The target was a helix-turn-helix transcriptional regulator from an unclassified Chloroflexota bacterium, possibly a single domain of the full protein. The site was a helical surface rich in arginine and lysine, together with neighboring loops. The binder was an antibody Fv. None of its variants was made or assayed; all structures and binding effects were computed.

Target sequence: MVRTDDARLEQRVQHRGMDEVPVPSSRKREVLELVAAGYATKQIAARLGISTAAVDKHLRQLFRRYGVPNRAALVGAAYRRAHIA

Starting Fv: VH: QVQLKESGPGLVAPSQSLSITCTVSGLSLTSFNVNWVRQPPGKGLEWLGMIWANGSTSYNSTLKSRLSISKDNSKSQIFLKMNSLQTIDDARYYCVREDQRREGESYWGQGTLVTVSA VL: QAVVTQESALTTSPGETVTLTCRSSTGASIKDYDVNWVQEKPDHLFTGLIGADNNRVPGVPARFSGSLIGDKAALTITGAQTEDEAIYFCALYYIDSWVFGGGTKLTVL

Backbone model:
């Protein structure tokens, strides 16, 4: 279940110390996972029942959180931190 | 405590280049994004650009052709270079870090005054 | 190409509640962009107040809060104090860049 995976990820992140980036909250996490699965912005918006502008806002916040400027770098950074599987 | 301090030349001749160094203490530069912002005398704030934690850069589109932002992670320094200065570039220049744990929470340096004069 | 608009000046009194606003002239709704608030005090002292999702920066007094009111972002000071006399800027994170408003001069008399 997604909850169990989130708890394990949070434990690993917290164990790593000062440079840790918090695992994203529920909505941002859903966006992150769909980006990692290769969905385009319109597909993510439709799947989550939100506007494309709202998806873009979540993406911009994720980019800033992970310190990266684009989707490809976001997915790589999230995998390196074990925030996604 | 994390602190940022800007160091620049003070005076720059017209048409010359500006170089400003932001020195960061207390955190690794791989852990956060840093923005450059300026304030001309008696005026508001203008965003110049940023360097992402991963080293990528983004620039204000109106200034992009004159700007270069870089960093040296080992020295904890971020650099701003601006070419072809004119008197309209008179300003106090700031480096501003963003906390990666909470987007948009900004921490400002003291700023360094730059005057373009002959 | 966003233009961010703020009141140029507001006056309040100690103990009063005052609200500063920030709007974008773009076609996009303000709720779809991050809005940050920054305070400038004399001698060019800048302090971040409010970050994304209206999060108060650690150490900022609880009387400062961010919100959305209609099509505007708002900074509310509940129980203004004389030390709150300052210039307040909002900044909009638009696409991949920040755009600052012109700033609001708050006078506390």
């Amino acid at each position: 279940m997604v909850r169990t995976d989130d708890a394990r990820l949070e434990q690993r992140v917290q164990h790593r110390g000062m440079d840790e980036v918090p695992v994203p909250s529920s909505r941002k996490r859903e966006v992150l996972e769909l980006v990692a699965a290769g969905y385009a912005t319109k597909q993510i918006a439709a799947r989550l029942g939100i506007s494309t502008a709202a998806v873009d806002k979540h993406l911009r916040q994720l980019f800033r959180r992970y310190g990266v400027p684009n989707r490809a770098a976001l997915v790589g950074a999230a995998y390196r931190r074990a925030h996604i599987a | 405590q994390v602190q940022l301090k800007e160091s620049g030349p003070g005076l720059v001749a017209p048409s010359q280049s500006l170089s400003i160094t932001c020195t960061v203490s207390g955190l690794s530069l791989t852990s956060f994004n840093v923005n450059w912002v300026r304030q001309p005398p008696g005026k508001g704030l203008e965003w110049l650009g940023m360097i992402w934690a991963n080293g990528s850069t983004s620039y204000n589109s109106t200034l992009k052709s004159r700007l270069s932002i870089s960093k040296d992670n080992s020295k904890s320094q971020i650099f701003l270079k601006m070419n072809s200065l004119q008197t309209i570039d008179d300003a106090r220049y700031y480096c501003v870090r963003e906390d990666q744990r909470r987007e948009g929470e900004s921490y400002w340096g003291q700023g360094t005054l730059v005057t373009v004069s002959a | 190409q966003a233009v961010v608009t703020q009141e140029s000046a507001l006056t309040t009194s100690p103990g009063e509640t005052v609200t500063l606003t920030c709007r974008s002239s773009t076609g996009a709704s303000i709720k779809d962009y991050d809005v940050n608030w920054v305070q400038e005090k004399p001698d060019h002292l800048f302090t971040g107040l409010i970050g994304a999702d209206n999060n108060r920066v650690p150490g900022v007094p609880a009387r400062f809060s961010g919100s959305l009111i209609g099509d505007k972002a708002a900074l509310t000071i509940t129980g203004a104090q004389t030390e709150d006399e300052a210039i307040y800027f909002c900044a909009l994170y638009y696409i991949d860049s920040w755009v600052f408003g012109g700033g609001t001069k708050l006078t506390v008399l």

Numbering runs sequentially along each chain. Binder residues are marked HC (heavy chain) or LC (light chain), and unmarked residues belong to the target. Each variant was built on, and compared with, the best design so far, called the template.

The first variant combined HC E98→Q and LC Y93→W. HC E98, in CDR-H3, formed a salt bridge with R64, while LC Y93, in CDR-L3, lay against R60 and R64. The pair was predicted to compromise affinity severely, and no reliable pose emerged. Removing a charge and enlarging a ring beside the same arginine could each have been responsible.

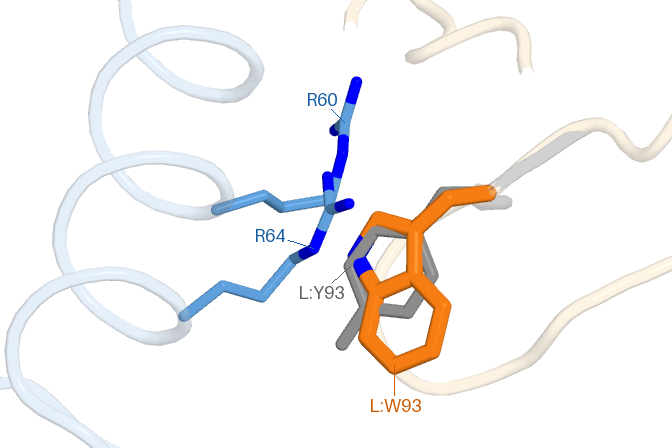
LC Y93→W near R60 and R64, overlaid on the template pose, with the old side chain gray, the new one orange and target residues blue. Each close-up shows one of several predicted models, with close polar atoms joined by dashes; the text counts only contacts that most of the models share.

HC S56→R replaced a small CDR-H2 residue that rested on P69. The computed binding verdict was unfavorable, and the complex could not be placed with confidence. A long cation may have fitted poorly against the proline loop of an already basic target.

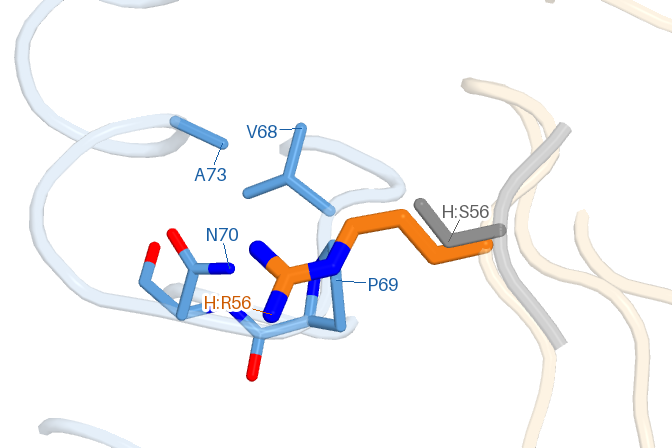
HC S56→R beside V68, P69, N70 and A73, overlaid on the template pose.

LC I95→V shortened a CDR-L3 side chain that only grazed R60. With it installed, the Fv was predicted to be a roughly equivalent binder, and the template was retained. The valine remained peripheral. In a shifted pose, LC Y94 reached R60, while HC Q100 lost its packing on R65 and HC E103 its packing on R64, changes that may have offset one another.

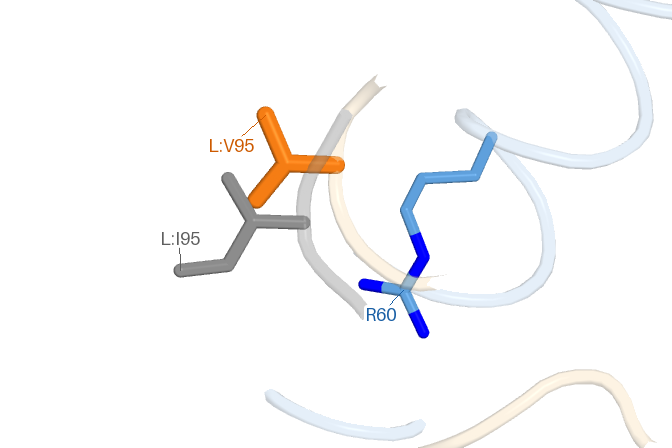
LC I95→V beside R60.

HC L27→E and LC Y33→E put an acid into the first CDR of each chain. The leucine had no steady target contact, and the tyrosine just brushed K57 and R60. Together the mutations sharply reduced predicted affinity and left the pose uncertain. Complementary charge was not enough here, perhaps because one or both original residues supported the shape of their loops.

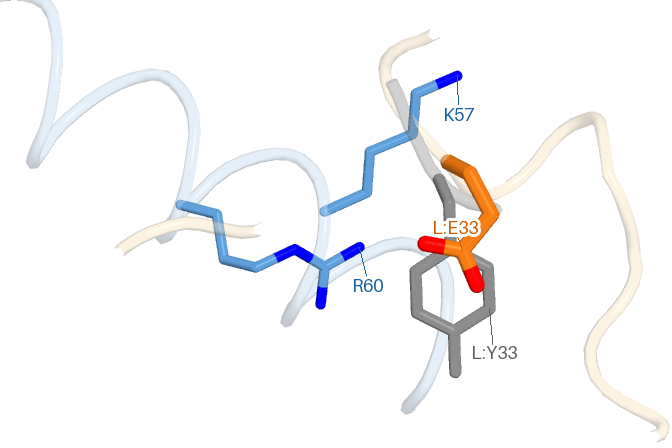
LC Y33→E near K57 and R60, overlaid on the template pose.

HC W52→L was paired with LC I95→E. The CDR-H2 tryptophan spanned F63, R64, G67, V68 and P69, whereas the isoleucine scarcely met R60. The modelled verdict was strongly unfavorable, with no dependable pose. Leucine probably could not cover the surface that the flat indole had, although the glutamate may have contributed.

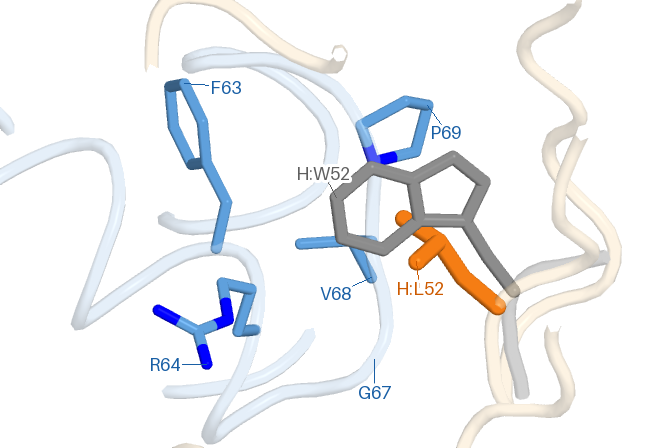
HC W52→L with F63, R64, G67, V68 and P69, overlaid on the template pose.

HC N33→S and LC D53→V altered two polar contacts. The CDR-H1 asparagine hydrogen-bonded to the backbone of R64, and the CDR-L2 aspartate made a salt bridge with K28 and a hydrogen bond to Q61. This variant was predicted to be a far inferior binder, and its placement was unresolved. Serine has less reach and valine has no polar group, so either mutation could have broken an anchor.

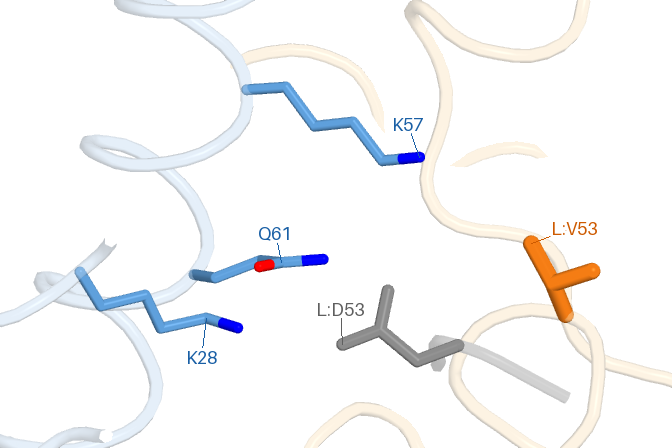
LC D53→V near K28, K57 and Q61, overlaid on the template pose.

LC Y93→F removed only the hydroxyl from the ring lying against R60 and R64. The mutation was predicted to compromise affinity, and no trustworthy pose was found. This suggested a role for the hydroxyl, though the template showed no hydrogen bond from it to the target that would explain the loss.

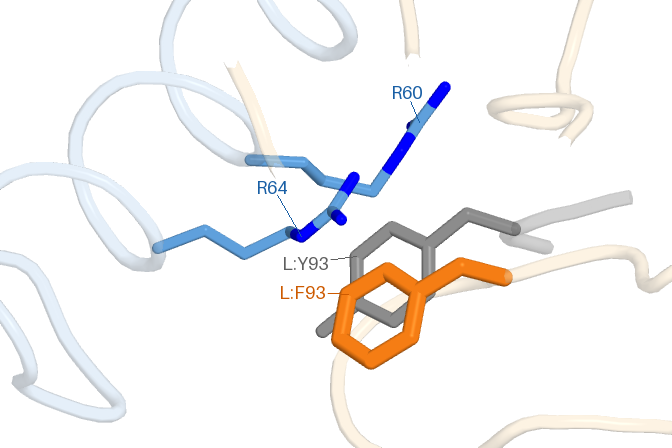
LC Y93→F beside R60 and R64.

HC S106→F changed a residue near the end of CDR-H3 that made no lasting contact with the target. The computed verdict was favorable, and the variant became the template. The phenylalanine made no steady contact either, so the interface offered no explanation. Support for the loop from within the antibody was one possibility.

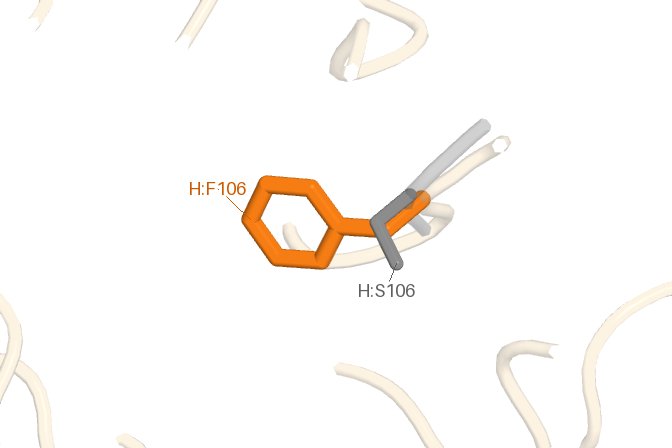
HC S106→F, with no target residue close enough to be drawn.

LC I95→G removed the side chain at the fringe of R60 altogether. With glycine installed, the Fv was predicted to be a superior binder, and the mutation was carried forward. The position itself stayed marginal, but LC Y94 now packed against R60 and LC D34 against K57. Since valine had also brought LC Y94 to R60 without a net gain, glycine's backbone freedom may have let the loop settle at less cost elsewhere.

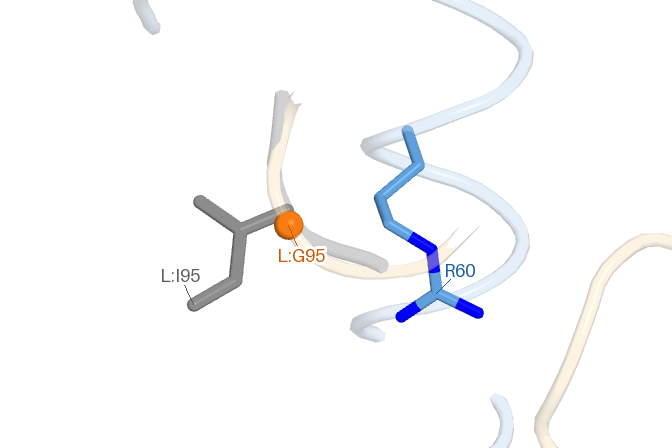
LC I95→G beside R60.

HC N54→G affected a CDR-H2 residue that leaned on V68 and shared a backbone hydrogen bond with G67. Predicted affinity fell steeply. The glycine kept that bond but lost the V68 contact, and neighboring HC A53 lost both its backbone bond and its packing with G67. The asparagine had probably helped hold the turn in register with the target loop.

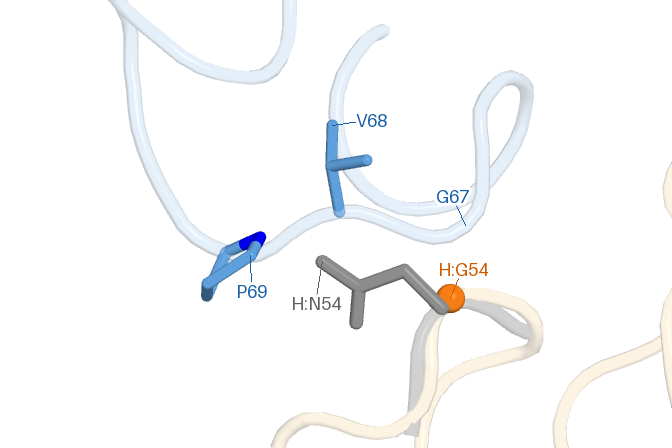
HC N54→G with G67, V68 and P69.

LC D34→V was combined with LC Y93→W. The CDR-L1 aspartate touched K57 and Q61, hydrogen-bonded to Q61 and formed a salt bridge with R64, which the tyrosine also contacted along with R60. The predicted verdict was heavily unfavorable. Valine kept the packing but neither polar bond, tryptophan reached only R60, and HC E98 no longer packed against R64. The likely cost was a broken enclosure around R64, though the two mutations could not be weighed separately.

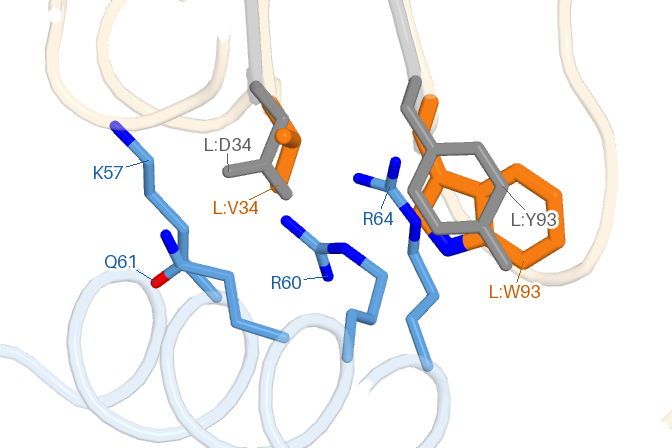
LC D34→V and LC Y93→W with K57, R60, Q61 and R64.

HC Q100→L and HC R101→M changed adjacent CDR-H3 residues, which in this template contacted V21 and P22, respectively. With both installed, the Fv was expected to be a superior binder, and it became the new template. The pose shifted, placing the leucine against Y66 and G67 and the methionine among V21, R65, Y66, R81 and H83, with its backbone hydrogen-bonded to R65. HC R102 gained a bond to the E20 backbone and packing on P22, and HC E103 a salt bridge with K28, while LC D34 left K57. Uncharged, hydrophobic side chains probably suited this partly nonpolar, arginine-flanked patch, but the credit belonged to the pair.

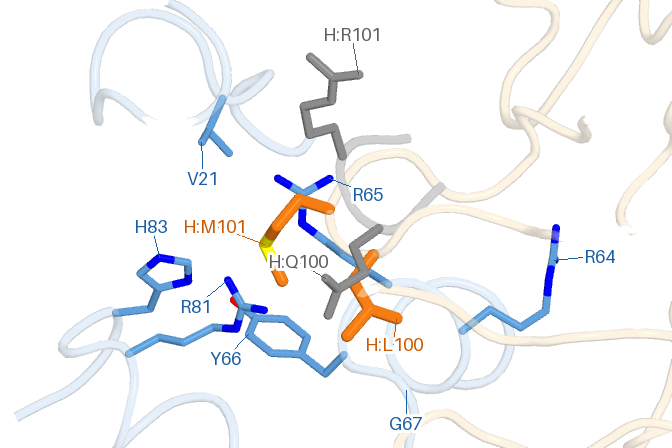
HC Q100→L and HC R101→M with V21, R64, R65, Y66, G67, R81 and H83, the old binder overlaid on the new pose.

HC R102→Y replaced the arginine that had just engaged E20 and P22. The mutation was predicted to compromise affinity. In an altered pose, the tyrosine packed against and hydrogen-bonded to R12 instead. HC M101 gained P22 but lost V21 and its backbone-to-backbone bond with R65, and HC L100 left Y66. The new contacts apparently did not repay the unseating of these neighbors.

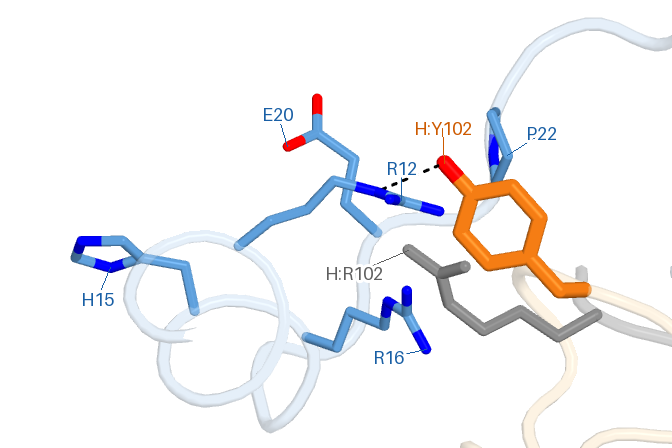
HC R102→Y with R12, H15, R16, E20 and P22.

LC Y33→Q and LC Y93→T exchanged two aromatic rings for smaller polar groups. The former tyrosine by now made a backbone hydrogen bond to K57, and the latter still lay against R60 and R64. The computed verdict was unfavorable. The pose moved, both new residues only skimmed the target, LC Y94 lost R60 and HC M101 lost V21. One or both rings had probably helped seat the light chain on the helix.

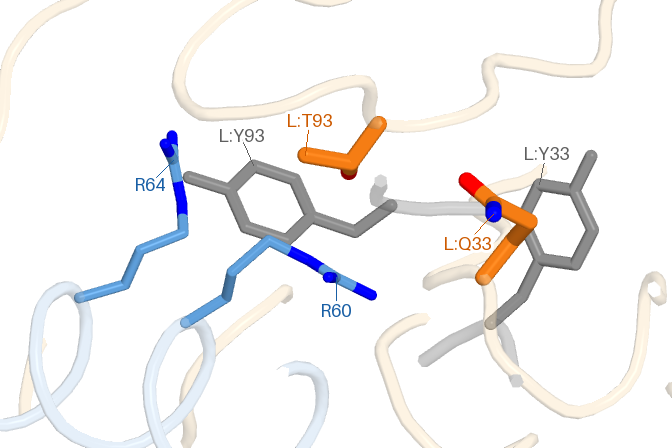
LC Y33→Q and LC Y93→T near R60 and R64.

HC R102→Q offered a neutral amide in place of the arginine at E20 and P22. With it installed, the Fv was predicted to be an inferior binder. The glutamine merely brushed R65. The shifted pose allowed a hydrogen bond from HC T30 to D19 and a salt bridge from LC D34 to R60, but HC L100 and HC M101 lost the same contacts as with tyrosine. Both substitutions thus suggested that the arginine tethered CDR-H3 in place.

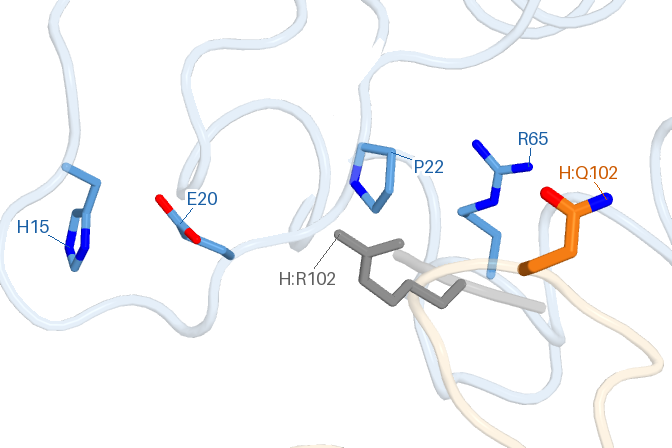
HC R102→Q with H15, E20, P22 and R65.

The best design carried HC Q100→L, HC R101→M, HC S106→F and LC I95→G. It was predicted to bind far better than the starting Fv, with a confidently modelled interface.

Final Fv: VH: QVQLKESGPGLVAPSQSLSITCTVSGLSLTSFNVNWVRQPPGKGLEWLGMIWANGSTSYNSTLKSRLSISKDNSKSQIFLKMNSLQTIDDARYYCVREDLMREGEFYWGQGTLVTVSA VL: QAVVTQESALTTSPGETVTLTCRSSTGASIKDYDVNWVQEKPDHLFTGLIGADNNRVPGVPARFSGSLIGDKAALTITGAQTEDEAIYFCALYYGDSWVFGGGTKLTVL

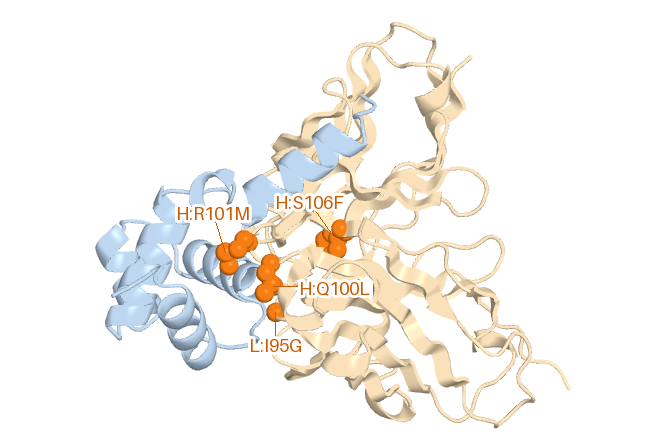
The final complex, with the target pale blue, the binder pale orange and the side chains that differ from the start shown as orange spheres.

Overall, the predictions favored a binder that enclosed R64 with acids at HC E98 and LC D34, aromatic rings at HC W52, LC Y93 and LC W98, and a hydrogen bond from HC N33 to its backbone. Further acids at LC D53 and HC E103 met K28, the latter also pairing with R65. The G67–P69 loop was best matched by the broad HC W52, the turn formed by HC A53 and HC N54, and the small HC S56. CDR-H3 fared best with hydrophobic HC L100 and HC M101 near Y66 and HC R102 reaching the E20 backbone, while HC F106 and LC G95 appeared to help indirectly. The predictions argued against glycine at HC 54, arginine at HC 56 and replacement of LC Y93 or HC R102. On the less certain evidence of paired mutations, they also disfavored shrinking HC W52, neutralizing the interface acids, or adding acids at the periphery simply because the target was basic.